Student: The target is an antibiotic biosynthesis monooxygenase from Alphaproteobacteria: MYGLIGKITAVAGKSDELASILVEGTKNMPGCVSYTIAKCTEESDLLWITEVWLDKSNHEASLQLPAVQAAIGKGRPLIAGMERVATTNPVE

The starting nanobody, numbered sequentially rather than by an antibody scheme, is: EVQLVESGGGLVQPGRSLTLSCAASGFTIKGAALGWYRQAPGKQRELVAAIFQETIDYADSVKGRFTISRDNAKNSIYLQMNSLRPEDTALYYCAALDFERERSYWGQGTQVTVSS

Folding the sequences together gives this model.
Amino acid sequence: MYGLIGKITAVAGKSDELASILVEGTKNMPGCVSYTIAKCTEESDLLWITEVWLDKSNHEASLQLPAVQAAIGKGRPLIAGMERVATTNPVE
Amino acid sequence: EVQLVESGGGLVQPGRSLTLSCAASGFTIKGAALGWYRQAPGKQRELVAAIFQETIDYADSVKGRFTISRDNAKNSIYLQMNSLRPEDTALYYCAALDFERERSYWGQGTQVTVSS
Repeated sequence: MYGLIGKITAVAGKSDELASILVEGTKNMPGCVSYTIAKCTEESDLLWITEVWLDKSNHEASLQLPAVQAAIGKGRPLIAGMERVATTNPVE
Repeated sequence: EVQLVESGGGLVQPGRSLTLSCAASGFTIKGAALGWYRQAPGKQRELVAAIFQETIDYADSVKGRFTISRDNAKNSIYLQMNSLRPEDTALYYCAALDFERERSYWGQGTQVTVSS
């Protein structure tokens, strides 16, 4: 399995709107074992994203899904930054 | 290595126009989520314009005056700024969101100063 840990910084005051867009766009992705979007309790505009996929190719293919593309289009103006913090090999 | 290099800034009088350019290297801008941001002294960086596929968004303060565009063949992004006002004075940054690598990339910025 293939894991990713990343963070997205929303434009000031837009983290709830961005999170809603990302939640909707990441439902029902083939090969996705889990996808969690969490609001940071210590930084008001920071979202933590933890992902587990069957393999890396499933994650790469997800970017072409219509729902993901729609979420990118809607979310783009609300994103102030993105960083992949780690890739992981989930134990389970 | 990904690089974004802005150019076209300068000192202009109110009501004039400028075109900013951003040359990208180390990745292809086709399909990327792209934008222009600006930061005035003592203020937070703000979105000016964003483009992704067919979707374009502008900050309310620049709608009708600024136009974002891209040229995939030149791997470049542009910001046409018309009817410039003193409040448009800022350091302007080109940015790209790479969803495959889950990273944002930023240029060094180009200064735009609008004053009499």

How does it sit on the target?

Tutor: All structures and mutation effects here are computed predictions, not measurements. The binder's CDR3 runs along a target strand, with E102 and S104 making backbone hydrogen bonds to the stretch from M82 to R84. Its L97 and F99 cover a largely hydrophobic patch around target I72, I79 and M82. Binder A33, L47, A50 and F52 rest on the helical surface from target Q69 to P77, while framework Y37 hydrogen-bonds to the backbone of target I79.

Student: What do the binder mutations L97F and F99Y do together?

Tutor: Their predicted effect is negative. Position 97 trades target R76 for G81, Y99 keeps the old partners, and binder F52 loses target Q69. The larger side chains may fit less well, but neither can be singled out.

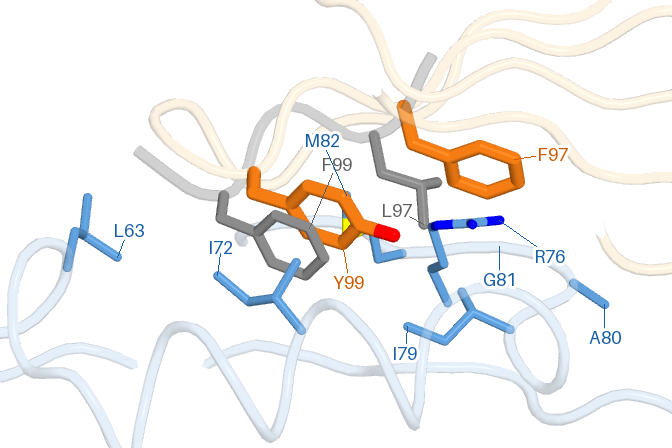
L97F and F99Y near target I72, R76, I79 and M82, with old side chains gray, new ones orange and target residues blue. Each close-up shows one of several predicted models, with close polar atoms joined by dashes; the description keeps to bonds found in a majority of the models.

Student: How about R101E with R103L?

Tutor: The predicted effect is negative again. Both arginines only graze the target, near R84, yet the variant cannot be placed with confidence. Those light contacts don't explain the result.

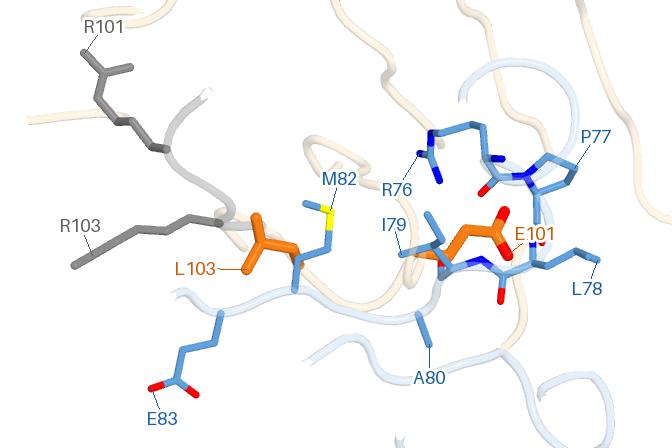
R101E and R103L, overlaid on the earlier pose, with target R76, I79, M82 and E83.

Student: And A95E?

Tutor: That has a neutral predicted effect. Alanine has no consistent partner, while glutamate forms a salt bridge with target R76. The cost of taking the charges out of water may cancel the gain.

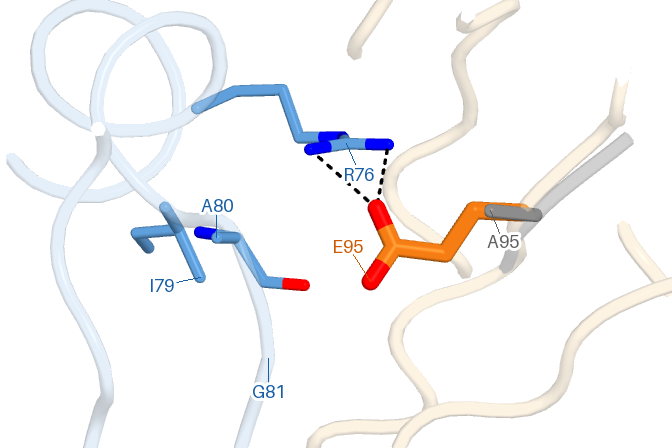
A95E beside target R76, I79, A80 and G81.

Student: What happens with F99N?

Tutor: It has a negative predicted effect. F99 lies against target I72 and M82, whereas asparagine leaves no reliable pose. A small polar amide probably cannot replace a ring on that greasy surface.

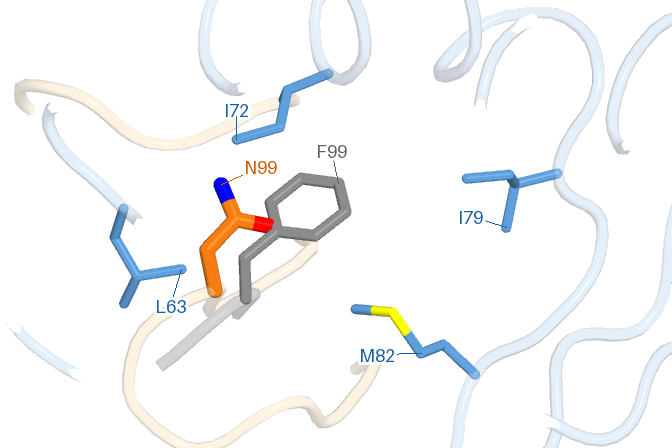
F99N with target L63, I72, I79 and M82.

Student: What about E102F?

Tutor: The predicted effect is positive, and this variant replaces the start as the baseline. Glutamate has a salt bridge to target R84 and a hydrogen bond to H59, but sits near the target's negatively charged E51. Phenylalanine keeps the backbone bonds and nestles against target G6, K7, I8 and M82 through R84. Covering these strands and relieving the repulsion apparently outweigh the lost polar contacts.

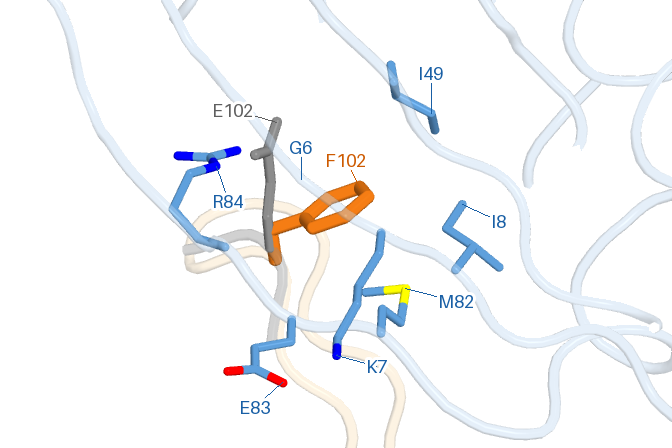
E102F among target G6, K7, I8, M82 and R84.

Student: On that baseline, what do F52I and D98G do?

Tutor: Their predicted effect is strongly negative. In the baseline, F52 lies across target Q69, I72, G73 and R76, and D98 just brushes target M82. The variant has no dependable pose. Glycine might loosen CDR3, though the pair leaves the cause open.

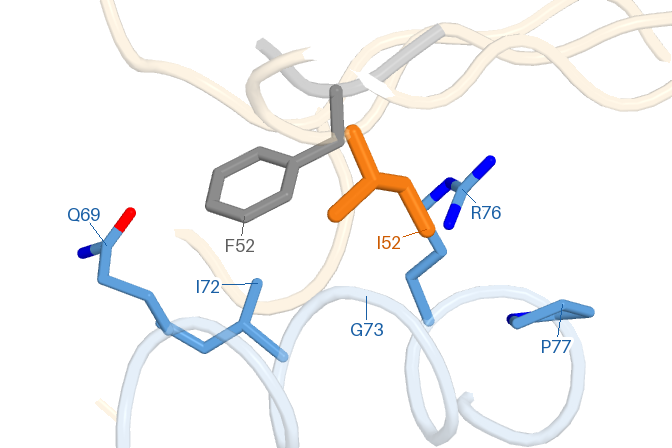
F52I, overlaid on the earlier pose, near target Q69, I72, G73 and R76.

Student: And F52V alone?

Tutor: Its predicted effect is roughly neutral. Valine retains only target I72. Binder Q53 shifts its hydrogen bond from target Q69 to Q64, while target R76 loses a salt bridge with binder D57 and gains a bond to binder L34's backbone. The rearrangement may compensate for the missing ring.

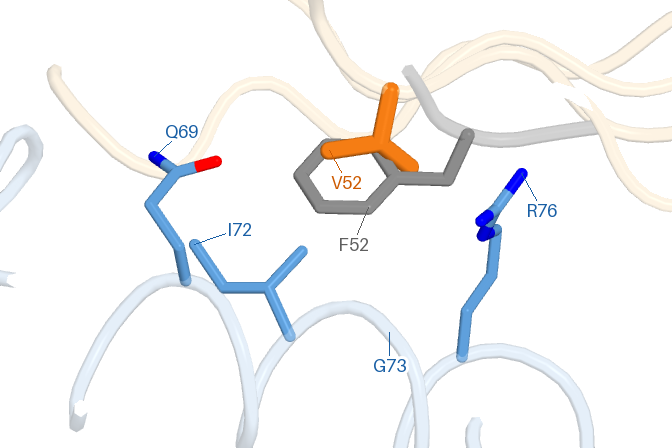
F52V facing target Q69, I72, G73 and R76.

Student: What about F52S?

Tutor: Here too the predicted effect is neutral. Serine hardly reaches target R76, while binder F102 picks up target L4 and I49. The ring at 52 seems dispensable, which casts suspicion on D98G in the earlier pair without proving it.

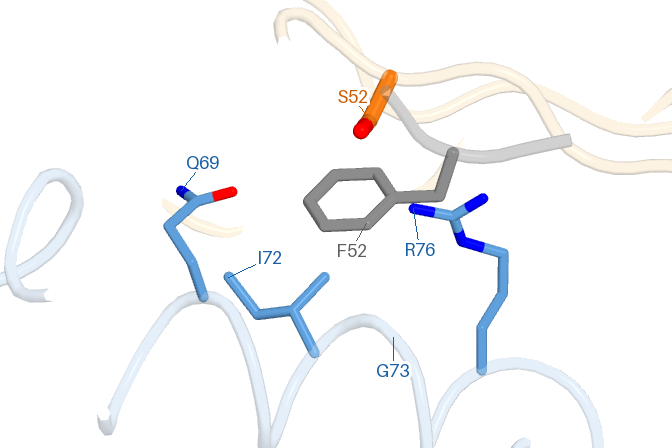
F52S facing target Q69, I72, G73 and R76.

Student: How do F99A and R103Y fare?

Tutor: Together they have a negative predicted effect. Baseline F99 covers target I72, I79 and M82, a patch that alanine only skims. Position 103 stays peripheral, so lost packing at 99 is the likelier cause, though it isn't isolated.

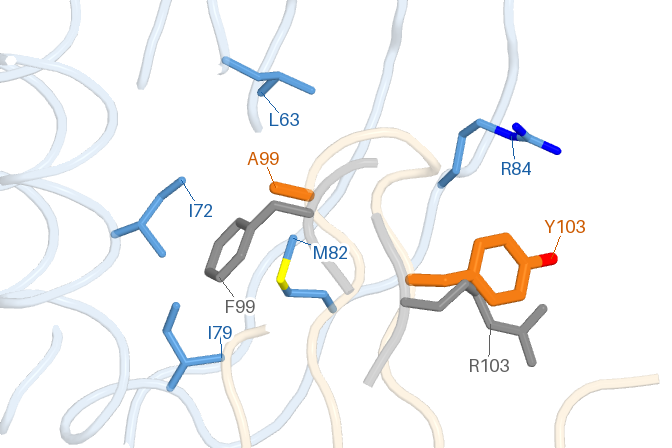
F99A and R103Y with target I72, I79, M82 and R84.

Student: And F99V with R103G?

Tutor: This predicted effect is also negative. Valine reaches target I72 but loses I79 and M82, and glycine, like arginine, merely grazes target M82. That fits a need for phenylalanine's reach, although glycine could also unsettle the loop.

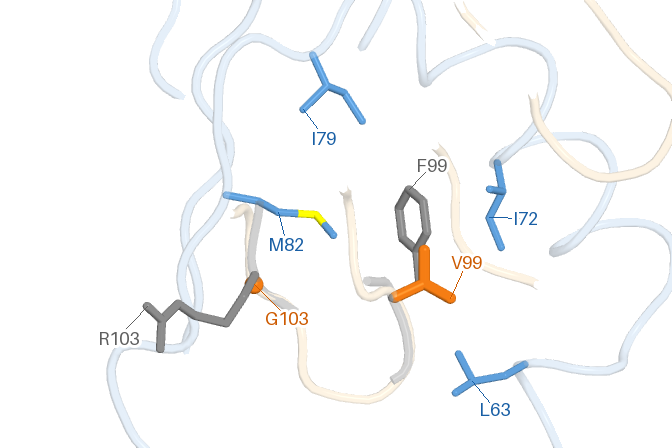
F99V and R103G with target L63, I72, I79 and M82.

Student: What does L97D do?

Tutor: The predicted effect is about neutral. Aspartate loses target I79, keeps R76 and M82, and forms a salt bridge with that arginine as binder D57 loses its own. One charge pair seems to replace another. The baseline still carries only E102F.

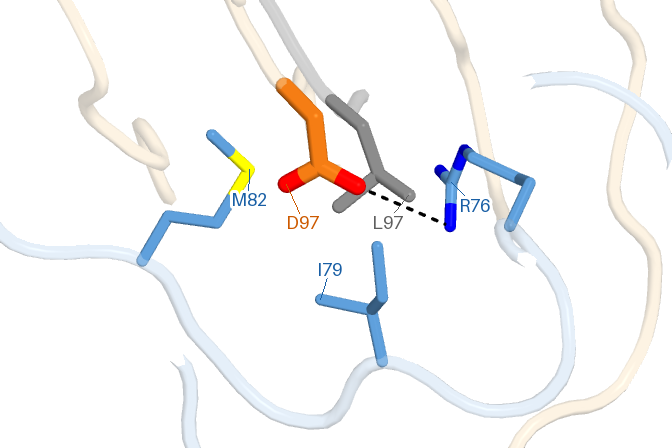
L97D beside target R76, I79 and M82.

Student: What about F52Y with E100L?

Tutor: The pair has a positive predicted effect, and both join the baseline. Y52 keeps target I72 and G73 but lets go of Q69 and R76. L100 retains target L63 and adds E60. Removing a negative charge near that target glutamate plausibly helps, but neither mutation can take the credit alone.

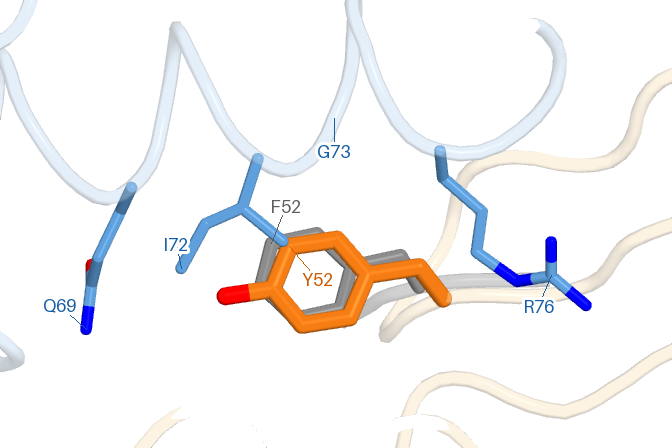
F52Y beside target Q69, I72, G73 and R76.

Student: What does R101E do by itself here?

Tutor: It is neutral in predicted effect. A glancing contact with target R84 becomes a salt bridge, without evident benefit. The earlier result with R103L may therefore reflect that leucine or the combination, although the baseline has since changed.

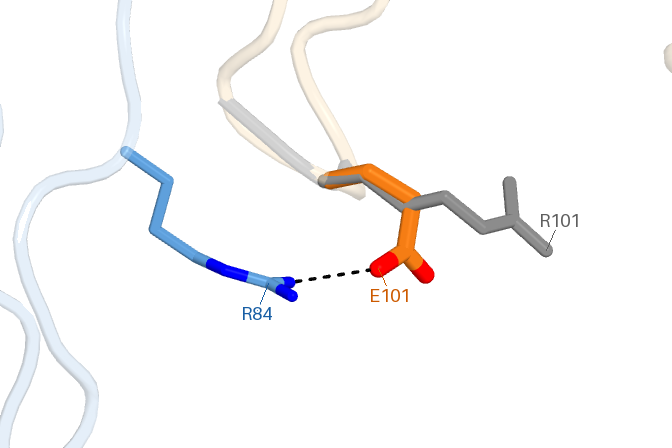
R101E next to target R84.

Student: And L34D?

Tutor: Again the predicted effect is neutral. Position 34 loses its backbone hydrogen bond to target R76, but binder A33 makes one instead, which may even things out.

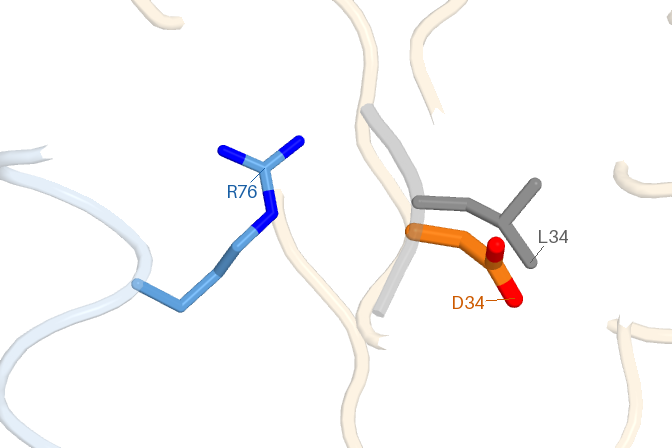
L34D next to target R76.

Student: How about A33D with Y52W?

Tutor: For that pair, the predicted effect is negative. Aspartate turns a faint contact with target R76 into packing and a salt bridge, while tryptophan loses tyrosine's hold on target I72 and G73. Since small residues at 52 are tolerated on the earlier baseline, lost contact alone seems insufficient. Added bulk at either position may be responsible.

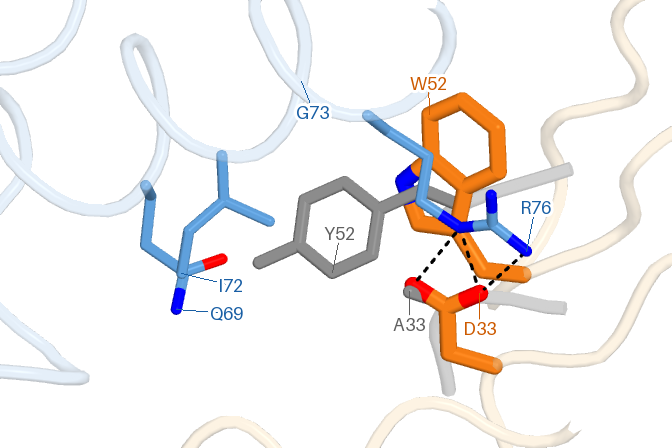
A33D and Y52W with target Q69, I72, G73 and R76.

Student: And A33G?

Tutor: Its predicted effect is positive, so it enters the baseline. Alanine and glycine both just brush target R76, but binder T55 now meets target G73. Removing the methyl group may let the neighbouring loops settle, though the contacts at 33 offer no explanation.

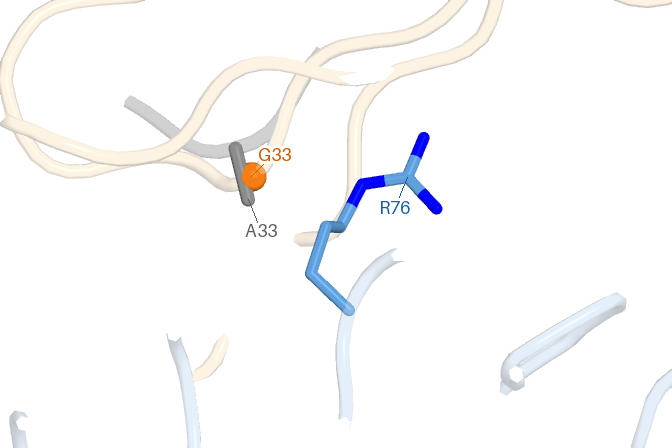
A33G next to target R76.

Student: What happens with G35Y?

Tutor: The predicted effect is negative. Neither residue does more than graze target R76. However, binder L34 and Y37 lose their hydrogen bonds to that arginine, and Y37 also loses the backbone of target I79, even as binder D57 regains its salt bridge. The added ring probably disturbs its neighbours.

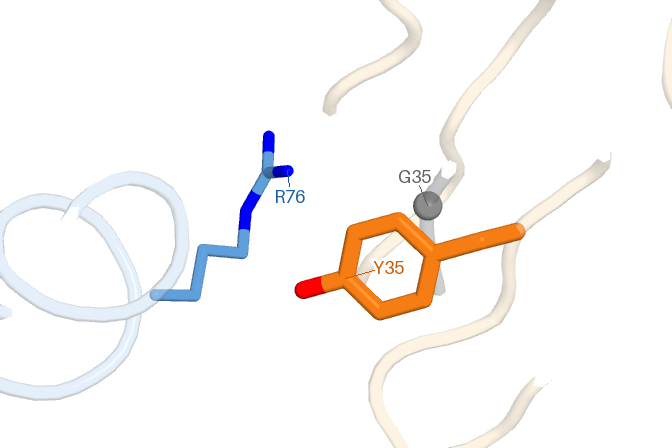
G35Y next to target R76.

Student: Which design ranks best overall?

Tutor: The one carrying A33G, F52Y, E100L and E102F. Their combined predicted effect is strongly positive relative to the start, and the interface is modelled with confidence.

Its sequence is: EVQLVESGGGLVQPGRSLTLSCAASGFTIKGAGLGWYRQAPGKQRELVAAIYQETIDYADSVKGRFTISRDNAKNSIYLQMNSLRPEDTALYYCAALDFLRFRSYWGQGTQVTVSS

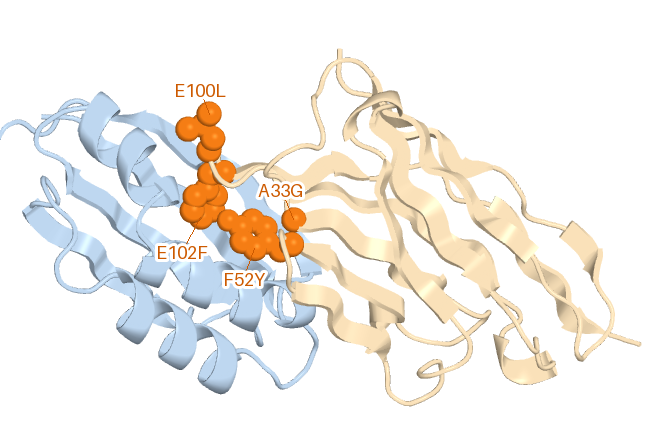
The whole final complex, with the target pale blue, the binder pale orange and side chains that differ from the start as orange spheres.

Student: So what does this target want from a binder?

Tutor: The predictions favor a CDR3 that combines hydrophobic packing with backbone pairing. Binder F102 covers the target strands around L4, I8 and I49, and it and S104 hydrogen-bond to the backbones of target R84 and M82. Phenylalanine at 99 suits the target's I72, I79 and M82, supported by L97, where aspartate is also tolerated. Leucine at 100, beside target E60 and L63, is favored together with tyrosine at 52, a position that also accepts valine or serine.

Around target R76, the predictions favor glycines at binder 33 and 35, with Y37's hydrogen bonds intact. They argue against shrinking F99, adding bulk at 35 or placing an acid at 102 near target E51, and suggest caution in replacing binder D98 or R103. Extra salt bridges to target R76 or R84 bring no predicted gain by themselves.